Client: A tryptophan sits on a helix at the site I want to bind, on a DUF6894 domain-containing protein from Sphingomonadales.

The target sequence is: MTRYYFHLYNDEITHDEEGMELADLDAAREWGRREVQYQAAESVKAHGHLILSHRLVICDAGGEVATITFGDVVRVG

My starting nanobody is: QVQLQESGGGLVQAGGSLRLSCAASGTISSINYMGWYRQAPGKERELVAGIFMTGYTDYADSVKSRFTISRDNAKNTVYLQMNSLKPEDTAVYYCAAISPGPRREDYWGQGTQVTVSS

Here is the predicted structure of the unmutated complex.
Amino acid sequence: MTRYYFHLYNDEITHDEEGMELADLDAAREWGRREVQYQAAESVKAHGHLILSHRLVICDAGGEVATITFGDVVRVG
Amino acid sequence: QVQLQESGGGLVQAGGSLRLSCAASGTISSINYMGWYRQAPGKERELVAGIFMTGYTDYADSVKSRFTISRDNAKNTVYLQMNSLKPEDTAVYYCAAISPGPRREDYWGQGTQVTVSS
Repeated sequence: MTRYYFHLYNDEITHDEEGMELADLDAAREWGRREVQYQAAESVKAHGHLILSHRLVICDAGGEVATITFGDVVRVG
Repeated sequence: QVQLQESGGGLVQAGGSLRLSCAASGTISSINYMGWYRQAPGKERELVAGIFMTGYTDYADSVKSRFTISRDNAKNTVYLQMNSLKPEDTAVYYCAAISPGPRREDYWGQGTQVTVSS
């Protein structure tokens, strides 16, 4: 199991200083997808926009291991 | 505000089984992940098993195939079925709930003792 950090790059940059212990990267990606879903909804509520290139960057102790964009999670129809 | 109430701990002989329960109340719609962590004397707290709102499950390698995490959405309760218990599973087991967002909030239960005797 590994501690993962989830850094948000939307209208500002929010660093995750505490992190979260998860069993593997697949679990970290699952959490990240839920977080992006949440953050995309908040962007619409707070700013009236949805910018698909906004993203969540997942790091471990060795650095960046994944990136999830808002466009990866949200479907626009 | 989320409150977690754990139950099901106790003393059991090696090879036995226990079922832990964690009931969540309060603003539970904000919870993304619930799980079980354990801490043995002199050791760091470690992940045992977790379950996402999607139903995706996450297990530590040391308990894989022996422990099963499940969720009853109607009762907002997470269960940990622990089979084939070993003395090394002896620890205080903590339920945890984690909310999403940049100011992530972690909620913890008081812990329940599991003791596996040989």

Consultant: That is the target's Trp31. Its helix also carries Ala27, Glu30, Arg34 and Glu35, and a nearby strand supplies Met20 and Leu22. Numbering runs sequentially along each chain, without an antibody scheme. All structures and outcomes here come from computation, not from measurement. Each design is compared with the incumbent, the best one so far.

Client: The binder's Met34, in CDR1, has no stable contact with the target. Is valine in place of Met34 harmful or helpful?

Consultant: Helpful, the prediction says, so this becomes the incumbent. Valine makes no stable contact either, but framework Leu47 now rests against the target's Glu21 and forms a backbone hydrogen bond with it. The binder's Asp106 also loses its proximity to a like charge, the target's Glu18. The benefit is probably indirect, through how the nanobody sits.

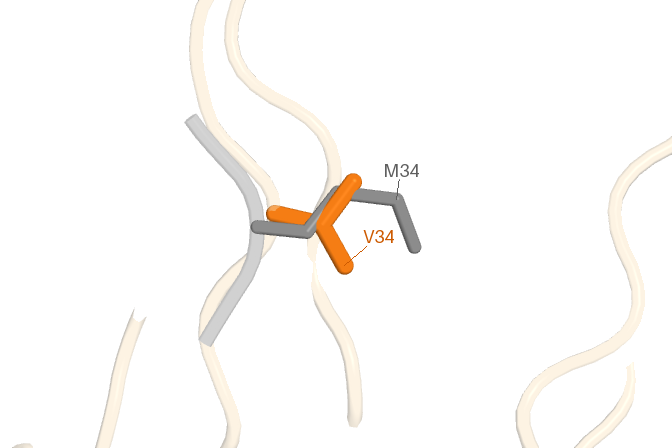
Valine in place of Met34, with the old side chain gray and the new orange; target residues, blue in close-ups, are too distant to appear here. Dashes in these pictures mark polar contacts in a single prediction; the description keeps to bonds found in a majority of the models.

Client: Asn32 now lies against the target's Trp31, which Ser99 only grazes. What's the effect of aspartate in place of Asn32 with alanine in place of Ser99?

Consultant: Neutral, as modelled, so the incumbent stays. Asp32 forms a salt bridge with the target's Arg34, while Ala99 still just brushes the tryptophan. The charge pair may only repay the cost of shedding water and giving up asparagine's contact.

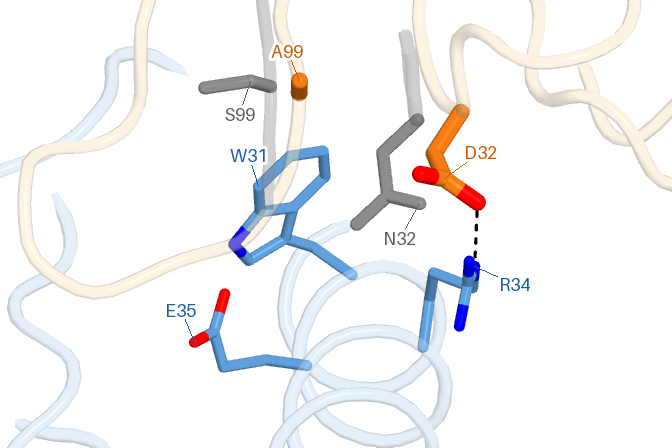
Aspartate in place of Asn32 and alanine in place of Ser99, with target Trp31, Arg34 and Glu35.

Client: Arg104, in CDR3, makes a salt bridge to target Asp16, hydrogen-bonds to the backbone of target Gly19, and lies against target Met20 and Trp31. Does tyrosine in place of Arg104, with leucine in place of Asn32, improve complementarity?

Consultant: No, predicted binding worsens greatly, and no reliable binding arrangement emerges. Tyrosine cannot supply that salt bridge, which is a plausible cause, but the effects of the two mutations cannot be separated.

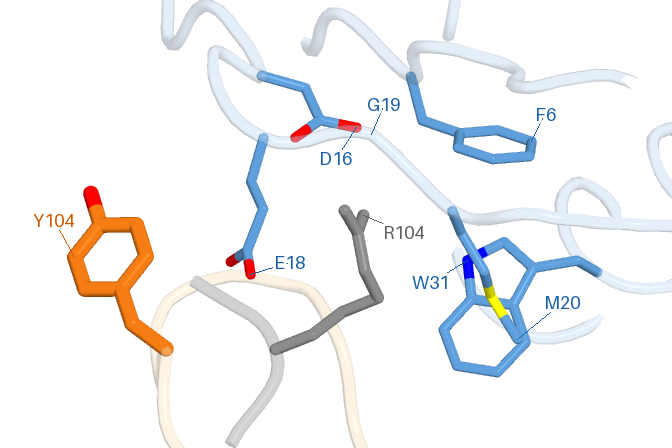
Tyrosine in place of Arg104, overlaid on the earlier pose, with target Asp16, Gly19, Met20 and Trp31.

Client: In CDR2, Phe52 touches target Glu30 and Trp31, while Thr54 hydrogen-bonds to that glutamate and touches target Arg34. Where does a design with methionine in place of Phe52 and leucine in place of Thr54 stand?

Consultant: Far behind the incumbent in the predictions, with its position on the target uncertain. It gives up a flat ring and a hydroxyl together, and either loss could loosen the fit along the helix.

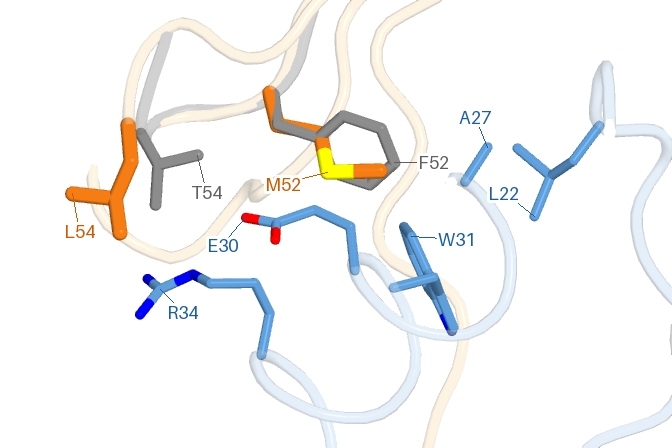
Methionine in place of Phe52 and leucine in place of Thr54, overlaid on the earlier pose, with target Glu30, Trp31 and Arg34.

Client: Asp58 touches target Ala23 and Ala27 and hydrogen-bonds to the backbone of the former. Would ordering leucine in place of Asp58 give me a better binder?

Consultant: No, a much worse one is expected, and it cannot be placed with confidence. Neighboring alanines make the spot look hydrophobic, but a backbone group there probably needs a polar partner, which leucine cannot be.

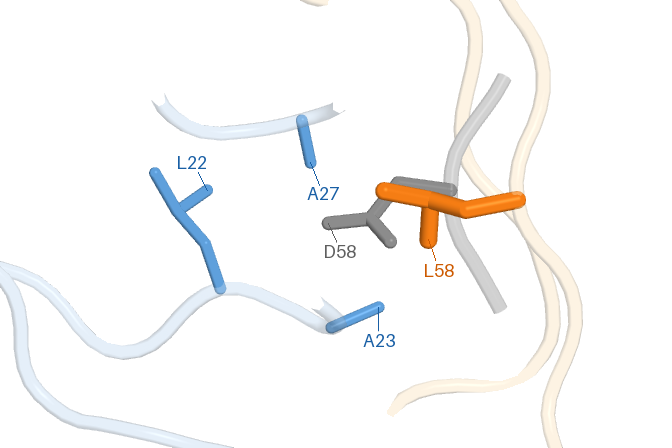
Leucine in place of Asp58, with target Leu22, Ala23 and Ala27.

Client: Back to Asn32, against the target's Trp31. How would glutamine in place of Asn32 change the interaction?

Consultant: It is predicted to strengthen it, and Gln32 joins Val34 in the incumbent. Glutamine touches both Trp31 and Arg34 on the target. Its extra methylene seems to provide the reach to span them while keeping a neutral, polar tip.

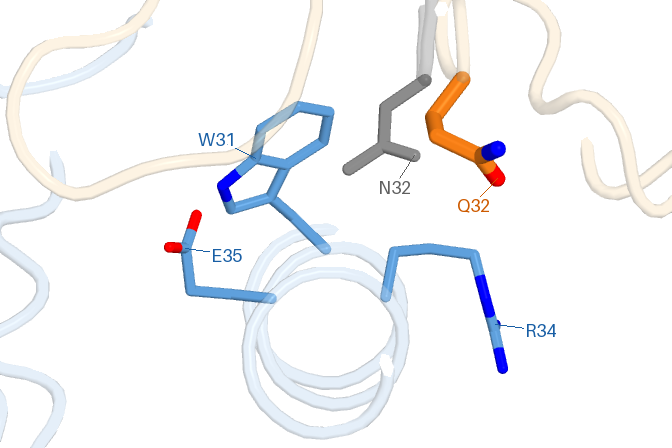
Glutamine in place of Asn32, with target Trp31, Arg34 and Glu35.

Client: Thr54 bonds to target Glu30 and leans on target Arg34, and Ser99 skims the tryptophan. Is serine in place of Thr54, with arginine in place of Ser99, harmful or helpful?

Consultant: Very harmful, by the computation. Ser54 keeps the hydrogen bond but loses the contact with target Arg34, and Arg99 hardly reaches the tryptophan. Threonine's methyl may matter, or a bulky arginine may disturb CDR3; this design cannot tell us which.

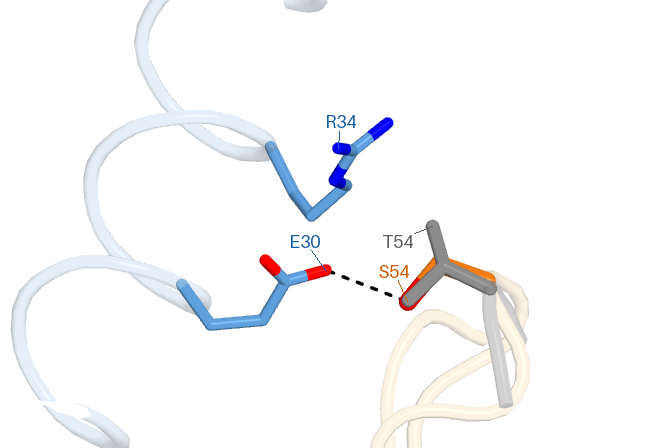
Serine in place of Thr54, with target Glu30 and Arg34.

Client: Tyr56 covers the target's Asp26, Ala27 and Glu30. What's the effect of leucine in place of Tyr56?

Consultant: Negative, in the prediction. Of those partners, leucine keeps only Glu30. A broad ring probably covers the start of the helix better than a shorter, branched side chain does.

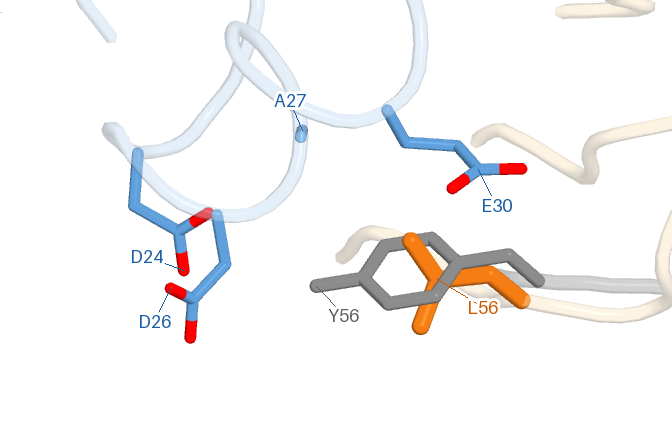
Leucine in place of Tyr56, with target Asp26, Ala27 and Glu30.

Client: Neither Thr57 in CDR2 nor Glu105 in CDR3 has a lasting target contact. Does leucine in place of Thr57, with proline in place of Glu105, improve the fit?

Consultant: Yes, modelled binding improves, and both enter the incumbent. Neither new residue settles against the target, though the binder's Pro102 gains contact with target Tyr38 and Gln32 leaves the tryptophan. The contacts don't readily explain the gain. Proline might stiffen CDR3, or removing a negative charge might suit this acidic site, but neither mutation can be credited alone.

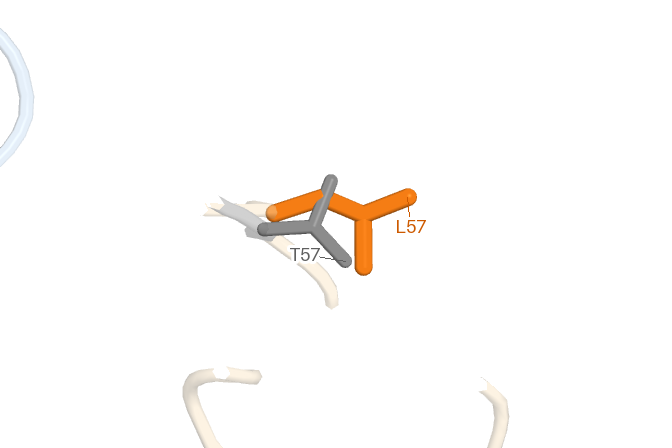
Leucine in place of Thr57, with no target residue near enough to draw.

Client: Gln32 now touches target Arg34, and Phe52 touches target Ala27, Glu30 and Trp31. Where does glutamate in place of Gln32, with leucine in place of Phe52, stand against the incumbent?

Consultant: Far behind, as computed. Glu32 forms a salt bridge with target Arg34, but Leu52 misses target Ala27, and the binder's Thr54 loses its hydrogen bond. I suspect the missing ring unsettles CDR2, though the glutamate may contribute.

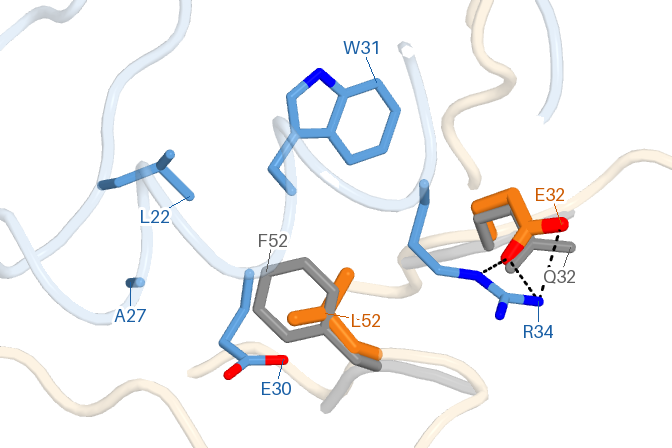
Leucine in place of Phe52 and glutamate in place of Gln32, with target Ala27, Glu30, Trp31 and Arg34.

Client: Tyr33 nestles against target Met20, Leu22 and Trp31, whereas Tyr59 scarcely meets target Ala23. Would isoleucine in place of Tyr33, with arginine in place of Tyr59, give me a better binder?

Consultant: No, a far worse one is predicted, without a trustworthy pose. Losing Tyr33 is the likelier cause, since its ring covers a hydrophobic patch between strand and helix.

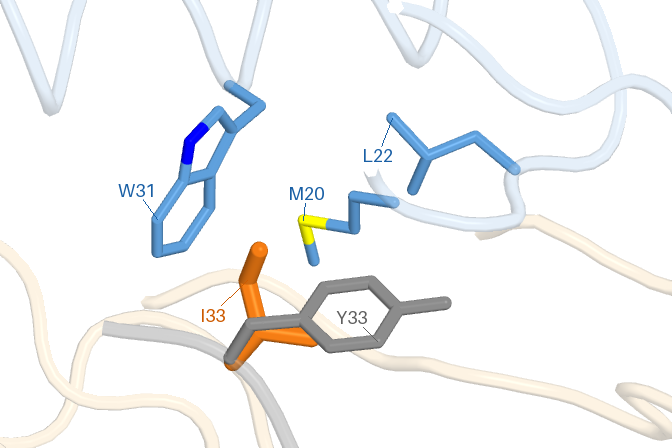
Isoleucine in place of Tyr33, overlaid on the earlier pose, with target Met20, Leu22 and Trp31.

Client: Ile98 shares that patch, touching target Met20 and Trp31. How would serine in place of Tyr33, with valine in place of Ile98, change the interaction?

Consultant: It would weaken it sharply, according to the modelling, which finds no convincing complex. Both side chains shrink, probably leaving the patch poorly covered.

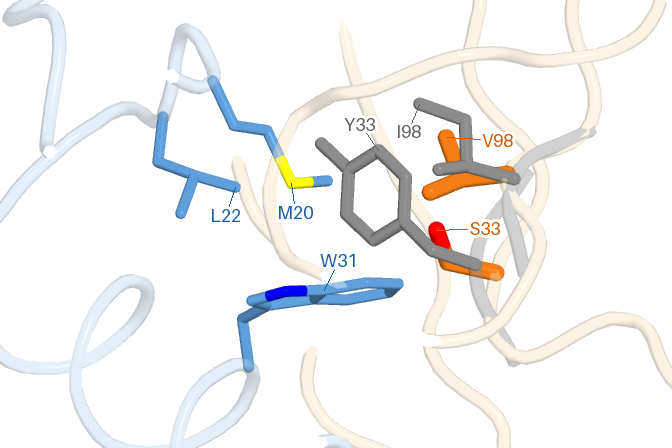
Serine in place of Tyr33 and valine in place of Ile98, overlaid on the earlier pose, with target Met20, Leu22 and Trp31.

Client: Gly101 hydrogen-bonds through its backbone to target Glu35. Is leucine in place of Gly101 harmful or helpful?

Consultant: Strongly harmful, the prediction suggests. Leucine keeps that bond, adds another to target Gln39, and touches target Phe6 and Asp16. Elsewhere, the binder's Gln32, Tyr56 and Asp58 lose contact with target Arg34, Asp26 and Ala27, respectively. The contacts alone don't explain so large a drop; the loop may need glycine's small size or backbone freedom.

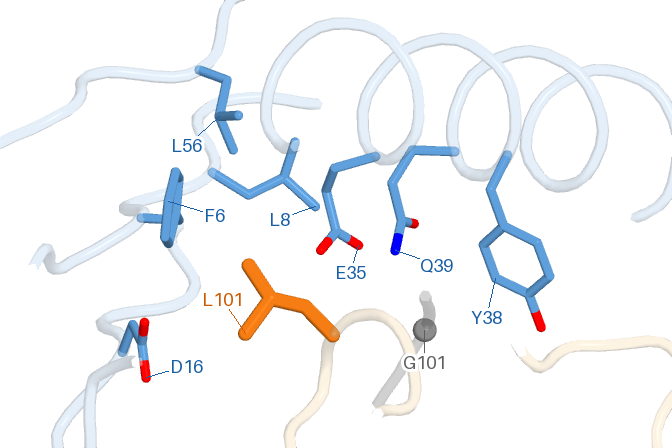
Leucine in place of Gly101, with target Phe6, Asp16, Glu35 and Gln39.

Client: Consider Tyr33 again, on target Met20, Leu22 and Trp31. What's the effect of methionine in place of Tyr33, by itself?

Consultant: Negative, and heavily so in the prediction, with no dependable placement. This isolates the position and suggests that hydrophobic character is not enough. The patch seems to want tyrosine's broad, rigid ring.

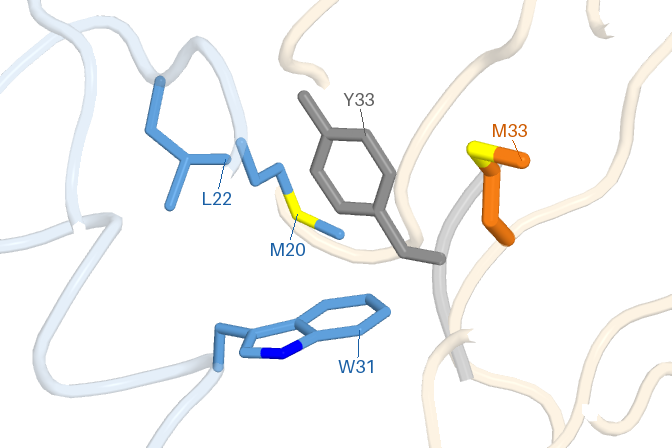
Methionine in place of Tyr33, with target Met20, Leu22 and Trp31.

Client: Arg104 still engages target Asp16, Gly19, Met20 and Trp31. Does asparagine in place of Arg104 improve complementarity?

Consultant: No, computed binding is far worse. Asn104 holds none of those partners and merely grazes target Tyr38. A short, neutral amide presumably lacks both the reach and the charge.

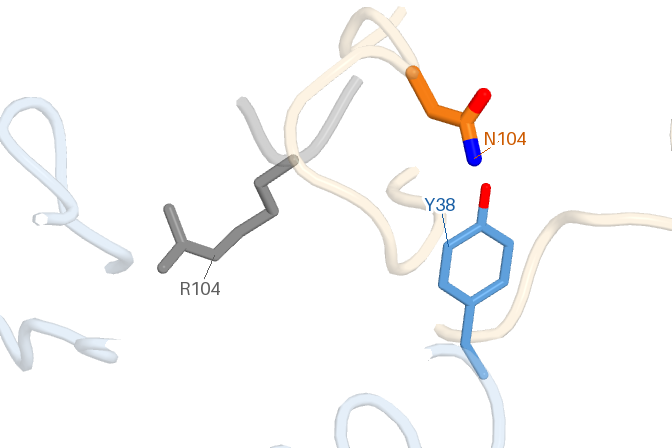
Asparagine in place of Arg104, with the old binder overlaid on the new pose and target Tyr38 drawn.

Client: Take that same arginine, along with Tyr56 on target Asp26, Ala27 and Glu30. Where does lysine in place of Arg104, with phenylalanine in place of Tyr56, stand?

Consultant: Far behind the incumbent in predicted binding. Phe56 keeps tyrosine's contacts, whereas Lys104 retains only the tryptophan, losing the salt bridge and the backbone bond. That points to lysine, without isolating it. Arginine's flat guanidinium group can hydrogen-bond and pack at once, which positive charge alone apparently cannot replace.

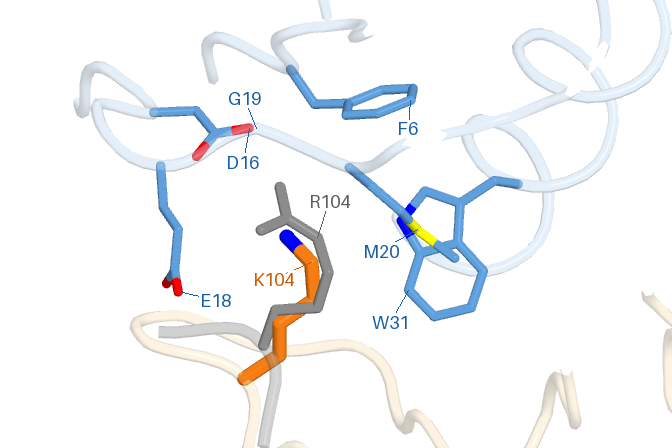
Lysine in place of Arg104, with target Asp16, Gly19, Met20 and Trp31.

Client: Which design is best overall?

Consultant: The one with valine in place of Met34, glutamine in place of Asn32, leucine in place of Thr57 and proline in place of Glu105. It is predicted to bind far better than the start, with a confidently modelled interface.

Its sequence is: QVQLQESGGGLVQAGGSLRLSCAASGTISSIQYVGWYRQAPGKERELVAGIFMTGYLDYADSVKSRFTISRDNAKNTVYLQMNSLKPEDTAVYYCAAISPGPRRPDYWGQGTQVTVSS

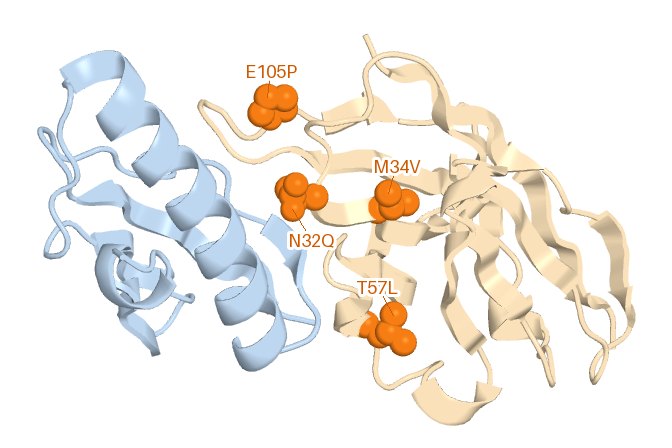
The final complex, with the target pale blue, the binder pale orange and the mutated side chains as orange spheres.

Client: So what does this target want from a binder?

Consultant: The predictions favor surrounding its Trp31 with the binder's aromatic Tyr33 and Phe52, supported by Ile98 and Pro100. They favor arginine at binder position 104, reaching target Asp16 and the Gly19 backbone. In CDR2, they favor a ring at 56 and hydrogen bonds from Thr54 to target Glu30 and from Asp58 to the target's backbone. Neutral glutamine suits position 32, while neither design with a salt bridge there comes out ahead. Away from direct contact, they favor Val34 and the pairing of Leu57 with Pro105.

They argue against exchanging the interface rings for nonaromatic side chains, replacing Arg104, making Asp58 hydrophobic or adding bulk at Gly101, even when that creates new contacts.